Biochemist: The target is an SCF E3 ubiquitin ligase subunit from Hymenoscyphus, possibly a single domain: MSSSATTILTLVSEDRVNVLVDKDAISGRSSLISDLLADLDEAAAEYPIPISKVKGDILKKVVEWCEHHKDDASEPQNLAGKKVSTWDQEFFNNEDDVTFDIILAANFLEIKGLLHLGVKLVANQIRGLNAQQIREKFGLEDDLTPEEKDRIRRENAWADDL

The starting design is a 92-residue minibinder: MSYEELSEEEREEVEFILELFADLHEIAEEILAQLEEEEEGEGGGDIEEVREIIREIQEEAEEFIESLPKNDPPYVALIIRWLRRLYKIVKR

Predicted complex (target, then binder):
């Protein structure tokens, strides 16, 4: 008797793109949407929900992430030391502006899991680029000073404990 | 309104933001160390910019702890801005 059909919400982006999303997927990940739906009756939820600060192409990415993680356990509150799935890594394999736009959208929509993941991945990219510049500046690893080898070792430290 | 009076959910949110401050500070220090090693005696604009970012992080983290706020602007947006600034510096 309580078997419910999947409910679809329509989100409307800053540039007026309609983006359809599974209600449970988005409300389970976005406290902004969850709180909004808790304040509305069922009839109001049938109207498009304006998302005024997120462009359509970015909103589609955010929705994709939420739907992929729909059936996961509650969001990890702590991403330190946790392995990032291959899917999540590929999800963030975007041009720089898209990546930062996704992170900004996650913040606006209050999607802490996506926000944490995005921040962690950018932080890792920064550390990786910094270590790469050290290698290019000083040539072969065997020629590095002890301090430089320590920096490179720090870049790999989290991987060694996997 | 002290840290101890916060609910568990509020404490989790505060600890998340403090963790972001700490991570960003560590990353900025790593970048600064690398830039200083590359340039003997020449400060360059990037070194001073990273030092300014570190100072901003420290000041805002202290204000965040003192203000544990009801209506403050989202500190996460500020953290994202620092990430973008550091990313641009490293990418140069």
């Amino acid at each position: 008797m309580s078997s419910s059909a999947t409910t679809i919400l329509t989100l409307v982006s800053e540039d007026r793109v309609n983006v359809l999303v599974d209600k449970d997927a988005i409300s389970g990940r976005s406290s902004l949407i969850s709180d909004l739906l808790a304040d509305l009756d069922e009839a109001a939820a049938e109207y498009p929900i304006p998302i005024s600060k997120v462009k359509g192409d970015i909103l589609k990415k955010v929705v994709e992430w939420c739907e992929h993680h729909k059936d996961d356990a509650s969001e990890p509150q702590n991403l330190a030391g946790k392995k990032v799935s291959t899917w999540d890594q590929e999800f963030f394999n975007n041009e720089d502006d898209v990546t930062f736009d996704i992170i900004l959208a996650a913040n606006f929509l209050e999607i802490k899991g996506l926000l944490h993941l995005g921040v962690k991945l950018v932080a890792n990219q920064i550390r990786g680029l910094n270590a790469q510049q050290i290698r290019e500046k000083f040539g072969l690893e065997d020629d590095l000073t002890p301090e430089e080898k320590d920096r490179i070792r720090r870049e790999n430290a989290w991987a060694d404990d996997l | 309104m002290s840290y101890e009076e916060l609910s568990e959910e509020e404490r989790e949110e505060v600890e998340f933001i403090l963790e972001l401050f700490a991570d960003l500070h560590e990353i900025a220090e790593e970048i600064l160390a690398q830039l200083e090693e590359e340039e003997e005696g020449e400060g360059g604009g990037d070194i001073e910019e990273v030092r300014e970012i570190i100072r901003e992080i420290q000041e805002e983290a202290e204000e965040f702890i003192e203000s544990l706020p009801k209506n403050d602007p989202p500190y996460v947006a500020l953290i994202i801005r620092w990430l973008r600034r550091l990313y641009k510096i490293v990418k140069r």

How does it sit?

Structural biologist: Every structure, gain, loss and neutral effect here is a computational estimate, not a measurement. Binder helices 1 and 3 lie against a mostly helical surface. The binder's Leu20, Ile27, Ile80, Leu83 and Tyr87 cover a hydrophobic patch including target Phe100, Ile103, Val119 and Ile126. Binder Glu26 and Glu30 form salt bridges with target Arg127, and binder Lys91 with target Asp96.

Biochemist: Would isoleucine 17 to leucine, glutamate 39 to aspartate, isoleucine 80 to valine and valine 90 to phenylalanine raise or lower binding?

Structural biologist: Lower it, the predictions say. Originally, binder positions 17 and 39 make no stable contact, Ile80 meets target Ile103 and Leu104, and binder Val90 meets target Leu129 and Gln133. Phenylalanine might crowd that spot, but the variant cannot be placed reliably, so the cause is unclear.

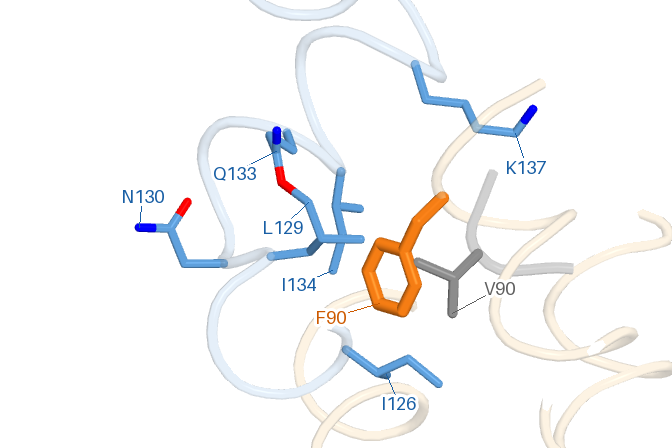
Valine 90 to phenylalanine, with the old side chain gray, the new one orange and target residues, including Leu129 and Gln133, blue. These views use one predicted model apiece and draw its polar contacts as dashes; some don't hold up in repeat predictions, and the text doesn't count them.

Biochemist: Tell me what proline 73 to lysine does to affinity.

Structural biologist: It raises predicted affinity, making this variant the baseline, the design we build on. Neither residue steadily touches the target, but binder Leu83 gains target Phe100 and Ile126. Removing proline may let helix 3 settle differently.

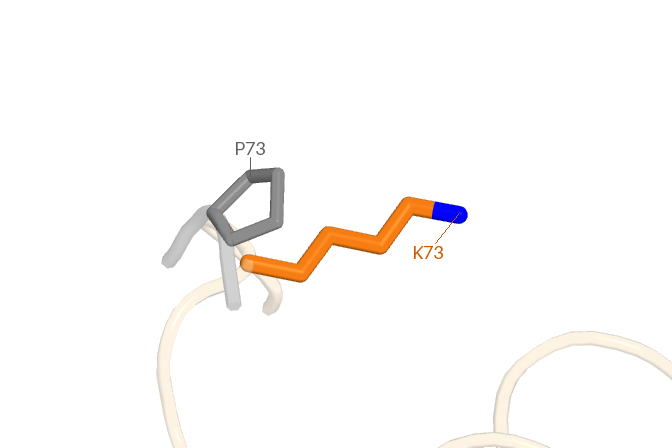
Proline 73 to lysine, with no target residue close enough to draw.

Biochemist: Does aspartate 72 to tyrosine with arginine 84 to lysine improve on that baseline?

Structural biologist: Yes, modelled binding improves, and both carry forward. Position 72 stays unengaged, while 84 keeps target Phe100 but loses a salt bridge to Asp97. Binder Lys73 now hydrogen-bonds with target Asn107 and Phe108 and touches Glu110, which may explain the gain, though neither substitution is isolated.

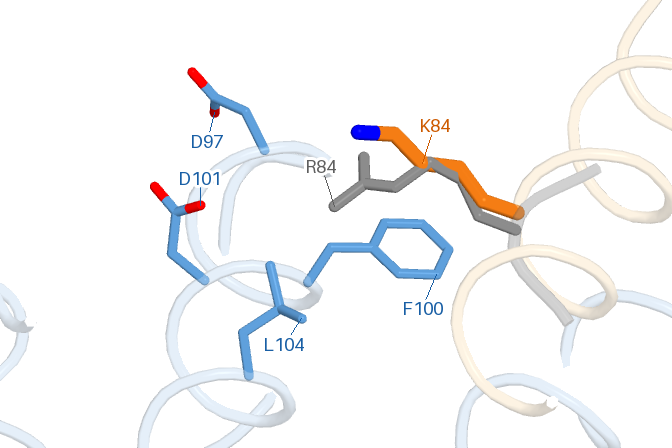
Arginine 84 to lysine, beside target Asp97, Phe100 and Asp101.

Biochemist: Can I order glutamate 19 to glycine with glutamate 66 to lysine without losing binding?

Structural biologist: Yes, binding is predicted to hold steady, so the baseline stays. Glycine gives up only glancing contact with target Leu79 and His116, and position 66 engages nothing either way. Binder Leu20 and Val90 lose some packing, apparently at little cost.

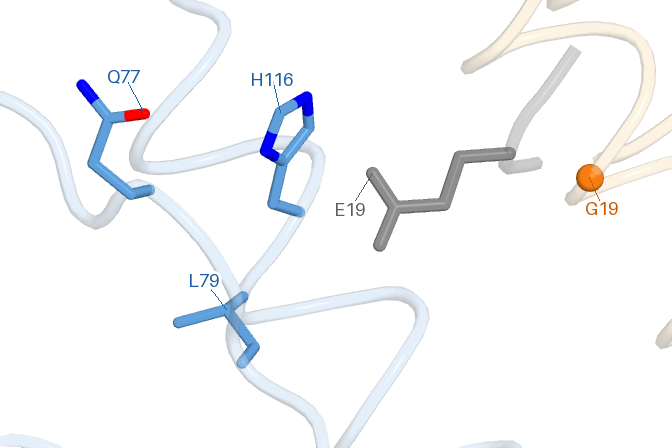
Glutamate 19 to glycine, near target Leu79 and His116.

Biochemist: Would phenylalanine 16 to leucine with glutamate 38 to alanine raise or lower binding?

Structural biologist: Neither; expected binding is similar, and neither is kept. Leucine retains target His116 and trades Lys112 and Leu115 for Gln77. Alanine, like the glutamate, rests against target Lys137, so neither original side chain seems essential.

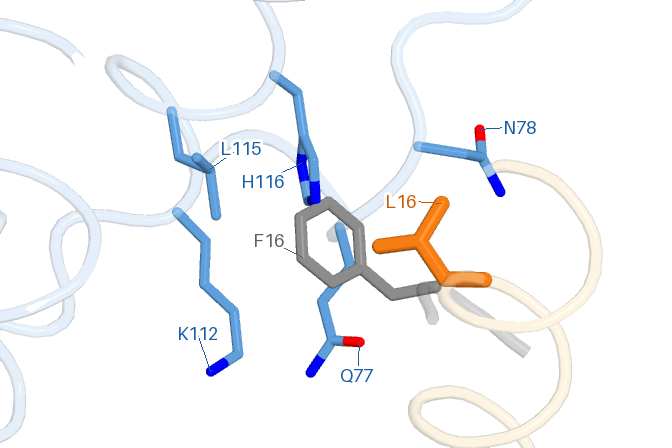
Phenylalanine 16 to leucine, among target Gln77, Lys112, Leu115 and His116.

Biochemist: What do glutamate 38 to tyrosine and leucine 86 to tyrosine do to affinity?

Structural biologist: They lower predicted affinity sharply. In the baseline, position 38 meets target Lys137, and 86 just grazes target Ile126. The rings may be hard to accommodate, but without a reliable pose that is conjecture.

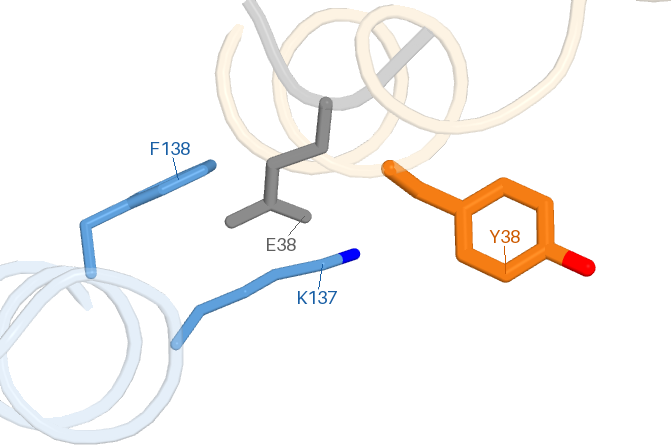
Glutamate 38 to tyrosine, laid onto the earlier design's pose, near target Lys137 and Phe138.

Biochemist: Does glutamate 19 to proline with glutamate 26 to arginine improve binding?

Structural biologist: No, computed binding declines. Arginine replaces a salt bridge to target Arg127 with a like charge. Proline loses faint contact with target Leu79 and His116 and may distort helix 1, where binder Glu13 loses its bridge to target Lys112. Either substitution could be responsible.

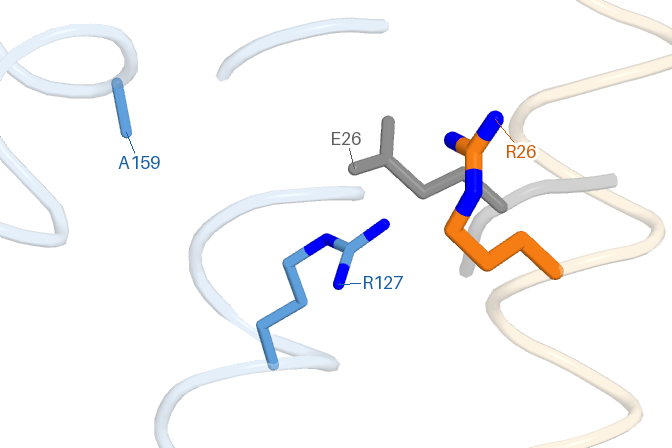
Glutamate 26 to arginine, near target Arg127 and Ala159.

Biochemist: Can I order glutamate 37 to phenylalanine with leucine 86 to phenylalanine without losing binding?

Structural biologist: Yes, predicted binding holds, though neither is adopted. Position 37 loses a marginal contact with target Phe138. Binder Phe86 sits more fully against target Ile126, but binder Ile27 and Ile31 lose that residue, suggesting an even trade.

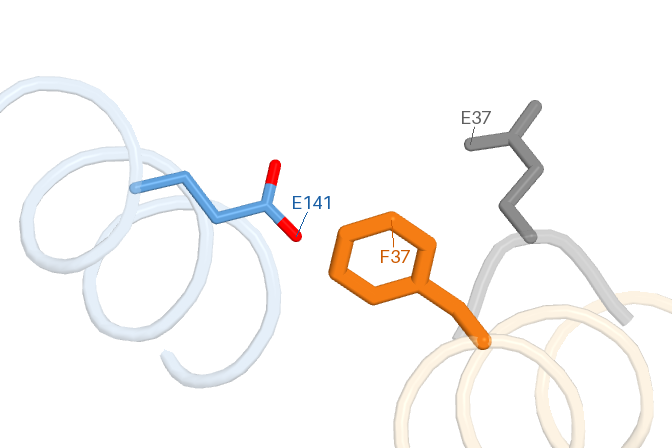
Glutamate 37 to phenylalanine, near target Glu141.

Biochemist: Would glutamate 13 to aspartate, leucine 24 to valine, leucine 35 to tyrosine and tyrosine 87 to phenylalanine raise or lower binding?

Structural biologist: Raise it, by prediction, and all four join the baseline. Aspartate keeps the bridge to target Lys112, which binder Tyr72 now touches. Positions 24 and 35 remain unengaged. Binder Phe87 loses the hydrogen bond to target Asp96 but still packs there and against Phe100 and Ile126, adding Gln125. The hydroxyl looks dispensable, though no single substitution can take credit.

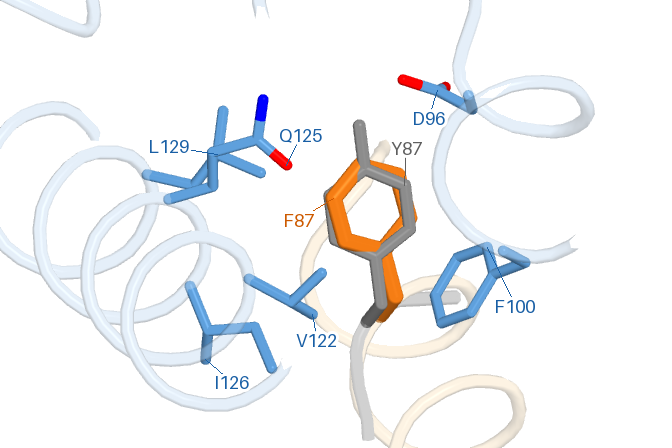
Tyrosine 87 to phenylalanine, among target Asp96, Phe100, Gln125 and Ile126.

Biochemist: Tell me what aspartate 13 to tyrosine, phenylalanine 16 to methionine, tyrosine 72 to aspartate and phenylalanine 87 to tyrosine do.

Structural biologist: They greatly lower modelled affinity. Target Lys112 loses its salt bridge from position 13 and its packing from 72. Methionine lets go of target His116, and binder Tyr87 leaves target Asp96 and Phe100. The binder shifts, and its Lys73 loses its hydrogen bonds, so the damage may be cumulative.

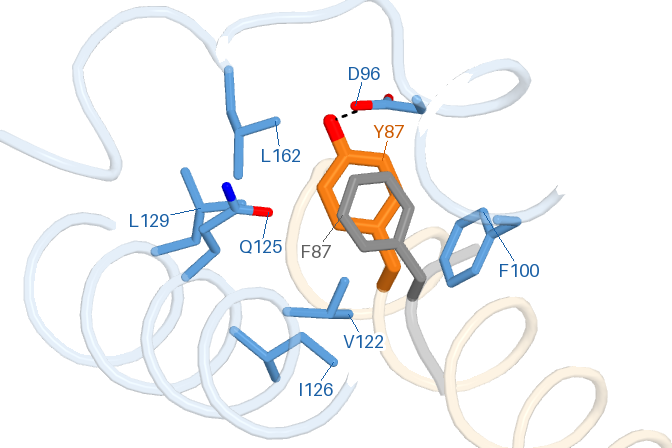
Phenylalanine 87 to tyrosine, among target Asp96, Phe100, Ile126 and Leu129.

Biochemist: Is binding improved by phenylalanine 16 to tryptophan, glutamate 38 to tryptophan, isoleucine 80 to tyrosine and leucine 83 to valine?

Structural biologist: No, predicted binding falls steeply. All four positions touch the target in the baseline, with 80 on target Ile103 and Leu104, and 83 on Val119 and Val122. Three larger side chains and a shorter one plausibly spoil the fit, but there is no dependable pose to show how.

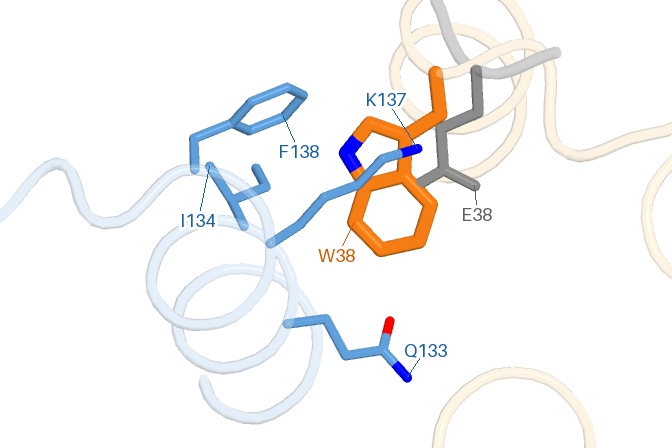
Glutamate 38 to tryptophan, laid onto the earlier design's pose, near target Ile134, Lys137 and Phe138.

Biochemist: Can I safely order aspartate 13 to glutamate, lysine 73 to histidine, isoleucine 80 to valine and lysine 84 to arginine?

Structural biologist: Yes, binding is expected to hold, leaving the baseline unchanged. The pose moves, but each replacement does a similar job. On the target, Lys112 pairs with the glutamate, Asn107 and Glu110 hydrogen-bond with the histidine, and Ile103 and Leu104 meet the valine. Arginine adds bridges to target Asp97 and Asp101, without a net gain for the variant.

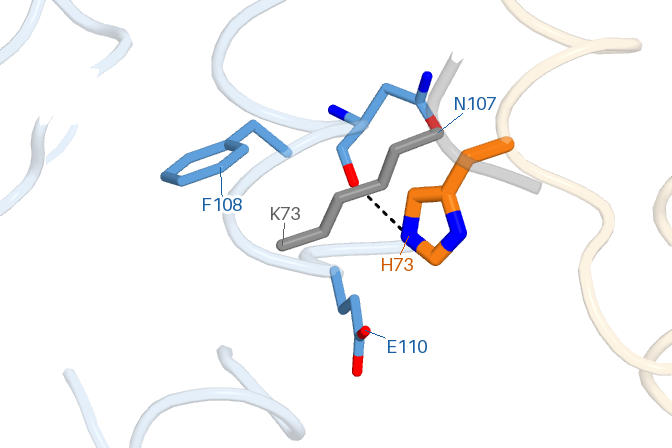
Lysine 73 to histidine, beside target Asn107, Phe108 and Glu110.

Biochemist: Would phenylalanine 16 to arginine with valine 76 to threonine raise or lower binding?

Structural biologist: Neither, as computed, so the baseline stands. Threonine swaps valine's packing against target Asn107 and Leu115 for a hydrogen bond to Asn107. Arginine gives up the ring's packing and puts positive charge near target Lys112. A benefit and a penalty may cancel.

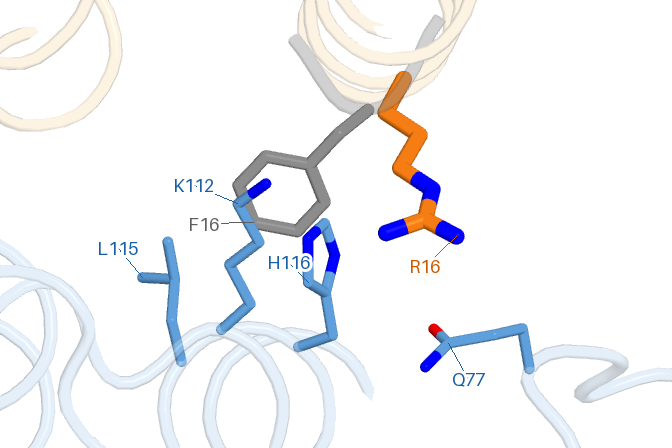
Phenylalanine 16 to arginine, near target Lys112, Leu115 and His116.

Biochemist: What do glutamate 9 to serine and valine 76 to serine do to affinity?

Structural biologist: They raise predicted affinity, and both are kept. Position 9 has no lasting contact before or after. Binder Ser76 trades packing for a hydrogen bond to target Asn107, while binder Ile80 takes over valine's former partners, target Asn107 and Leu115. A small hydroxyl probably suits that amide, though position 9 may contribute.

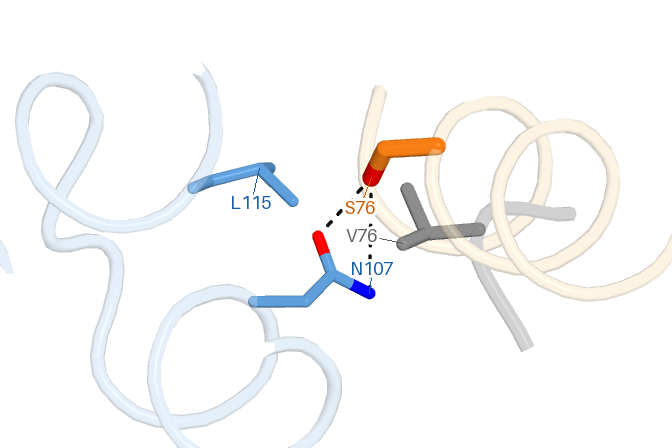
Valine 76 to serine, beside target Asn107 and Leu115.

Biochemist: Does leucine 83 to methionine improve on the baseline?

Structural biologist: No, modelled binding is on a par, and leucine stays. Methionine keeps target Val119 and Val122 and adds Ala123, suggesting that either hydrophobic side chain covers this patch adequately.

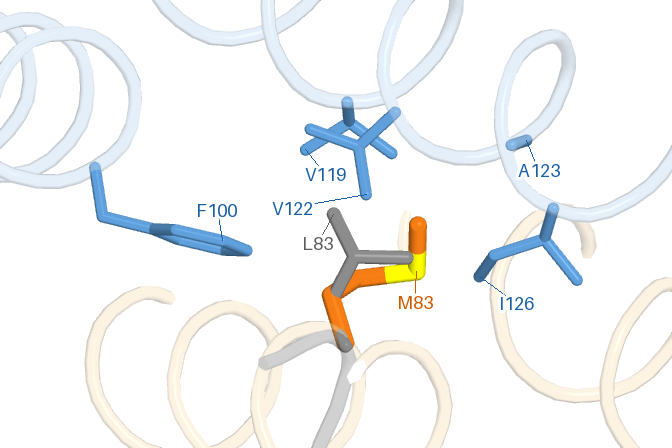
Leucine 83 to methionine, among target Val119, Val122 and Ala123.

Biochemist: Which design is best overall?

Structural biologist: The variant that adds the two serines, predicted to bind far better than the start: MSYEELSESEREDVEFILELFADVHEIAEEILAQYEEEEEGEGGGDIEEVREIIREIQEEAEEFIESLPKNYKPYSALIIRWLKRLFKIVKR

It carries Ser9, Asp13, Val24, Tyr35, Tyr72, Lys73, Ser76, Lys84 and Phe87.

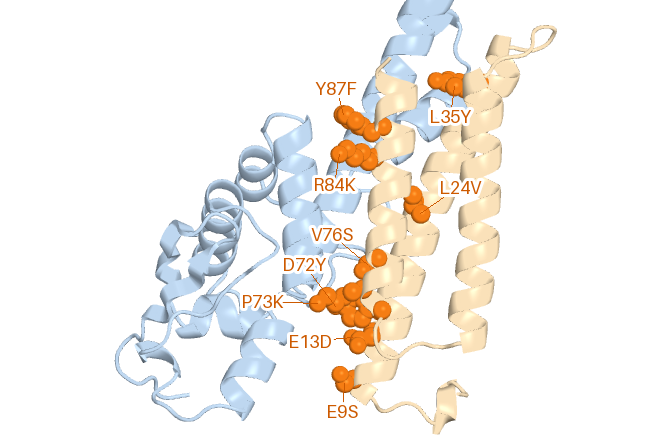
The whole final complex, target pale blue and binder pale orange, with side chains that differ from the start as orange spheres.

Biochemist: So what does this target want from a binder?

Structural biologist: The predictions favor a hydrophobic center: aliphatic side chains at binder positions 20, 27, 31, 80, 83 and 90, with phenylalanine at 87, covering the target's face from Phe100 to Leu129. Around it, they favor acids at 13, 26 and 30 facing target Lys112 and Arg127, and lysine at 91 facing target Asp96. Near target Asn107, they favor a small hydroxyl at 76 and lysine or histidine at 73, with tyrosine at 72 against target Lys112.

They disfavor positive charge facing target Arg127 combined with proline in helix 1, stripping target Lys112 of its partners, and adding several bulky rings at once at positions such as 38 and 80. Most substitutions come in groups, so these single-position preferences remain inferences.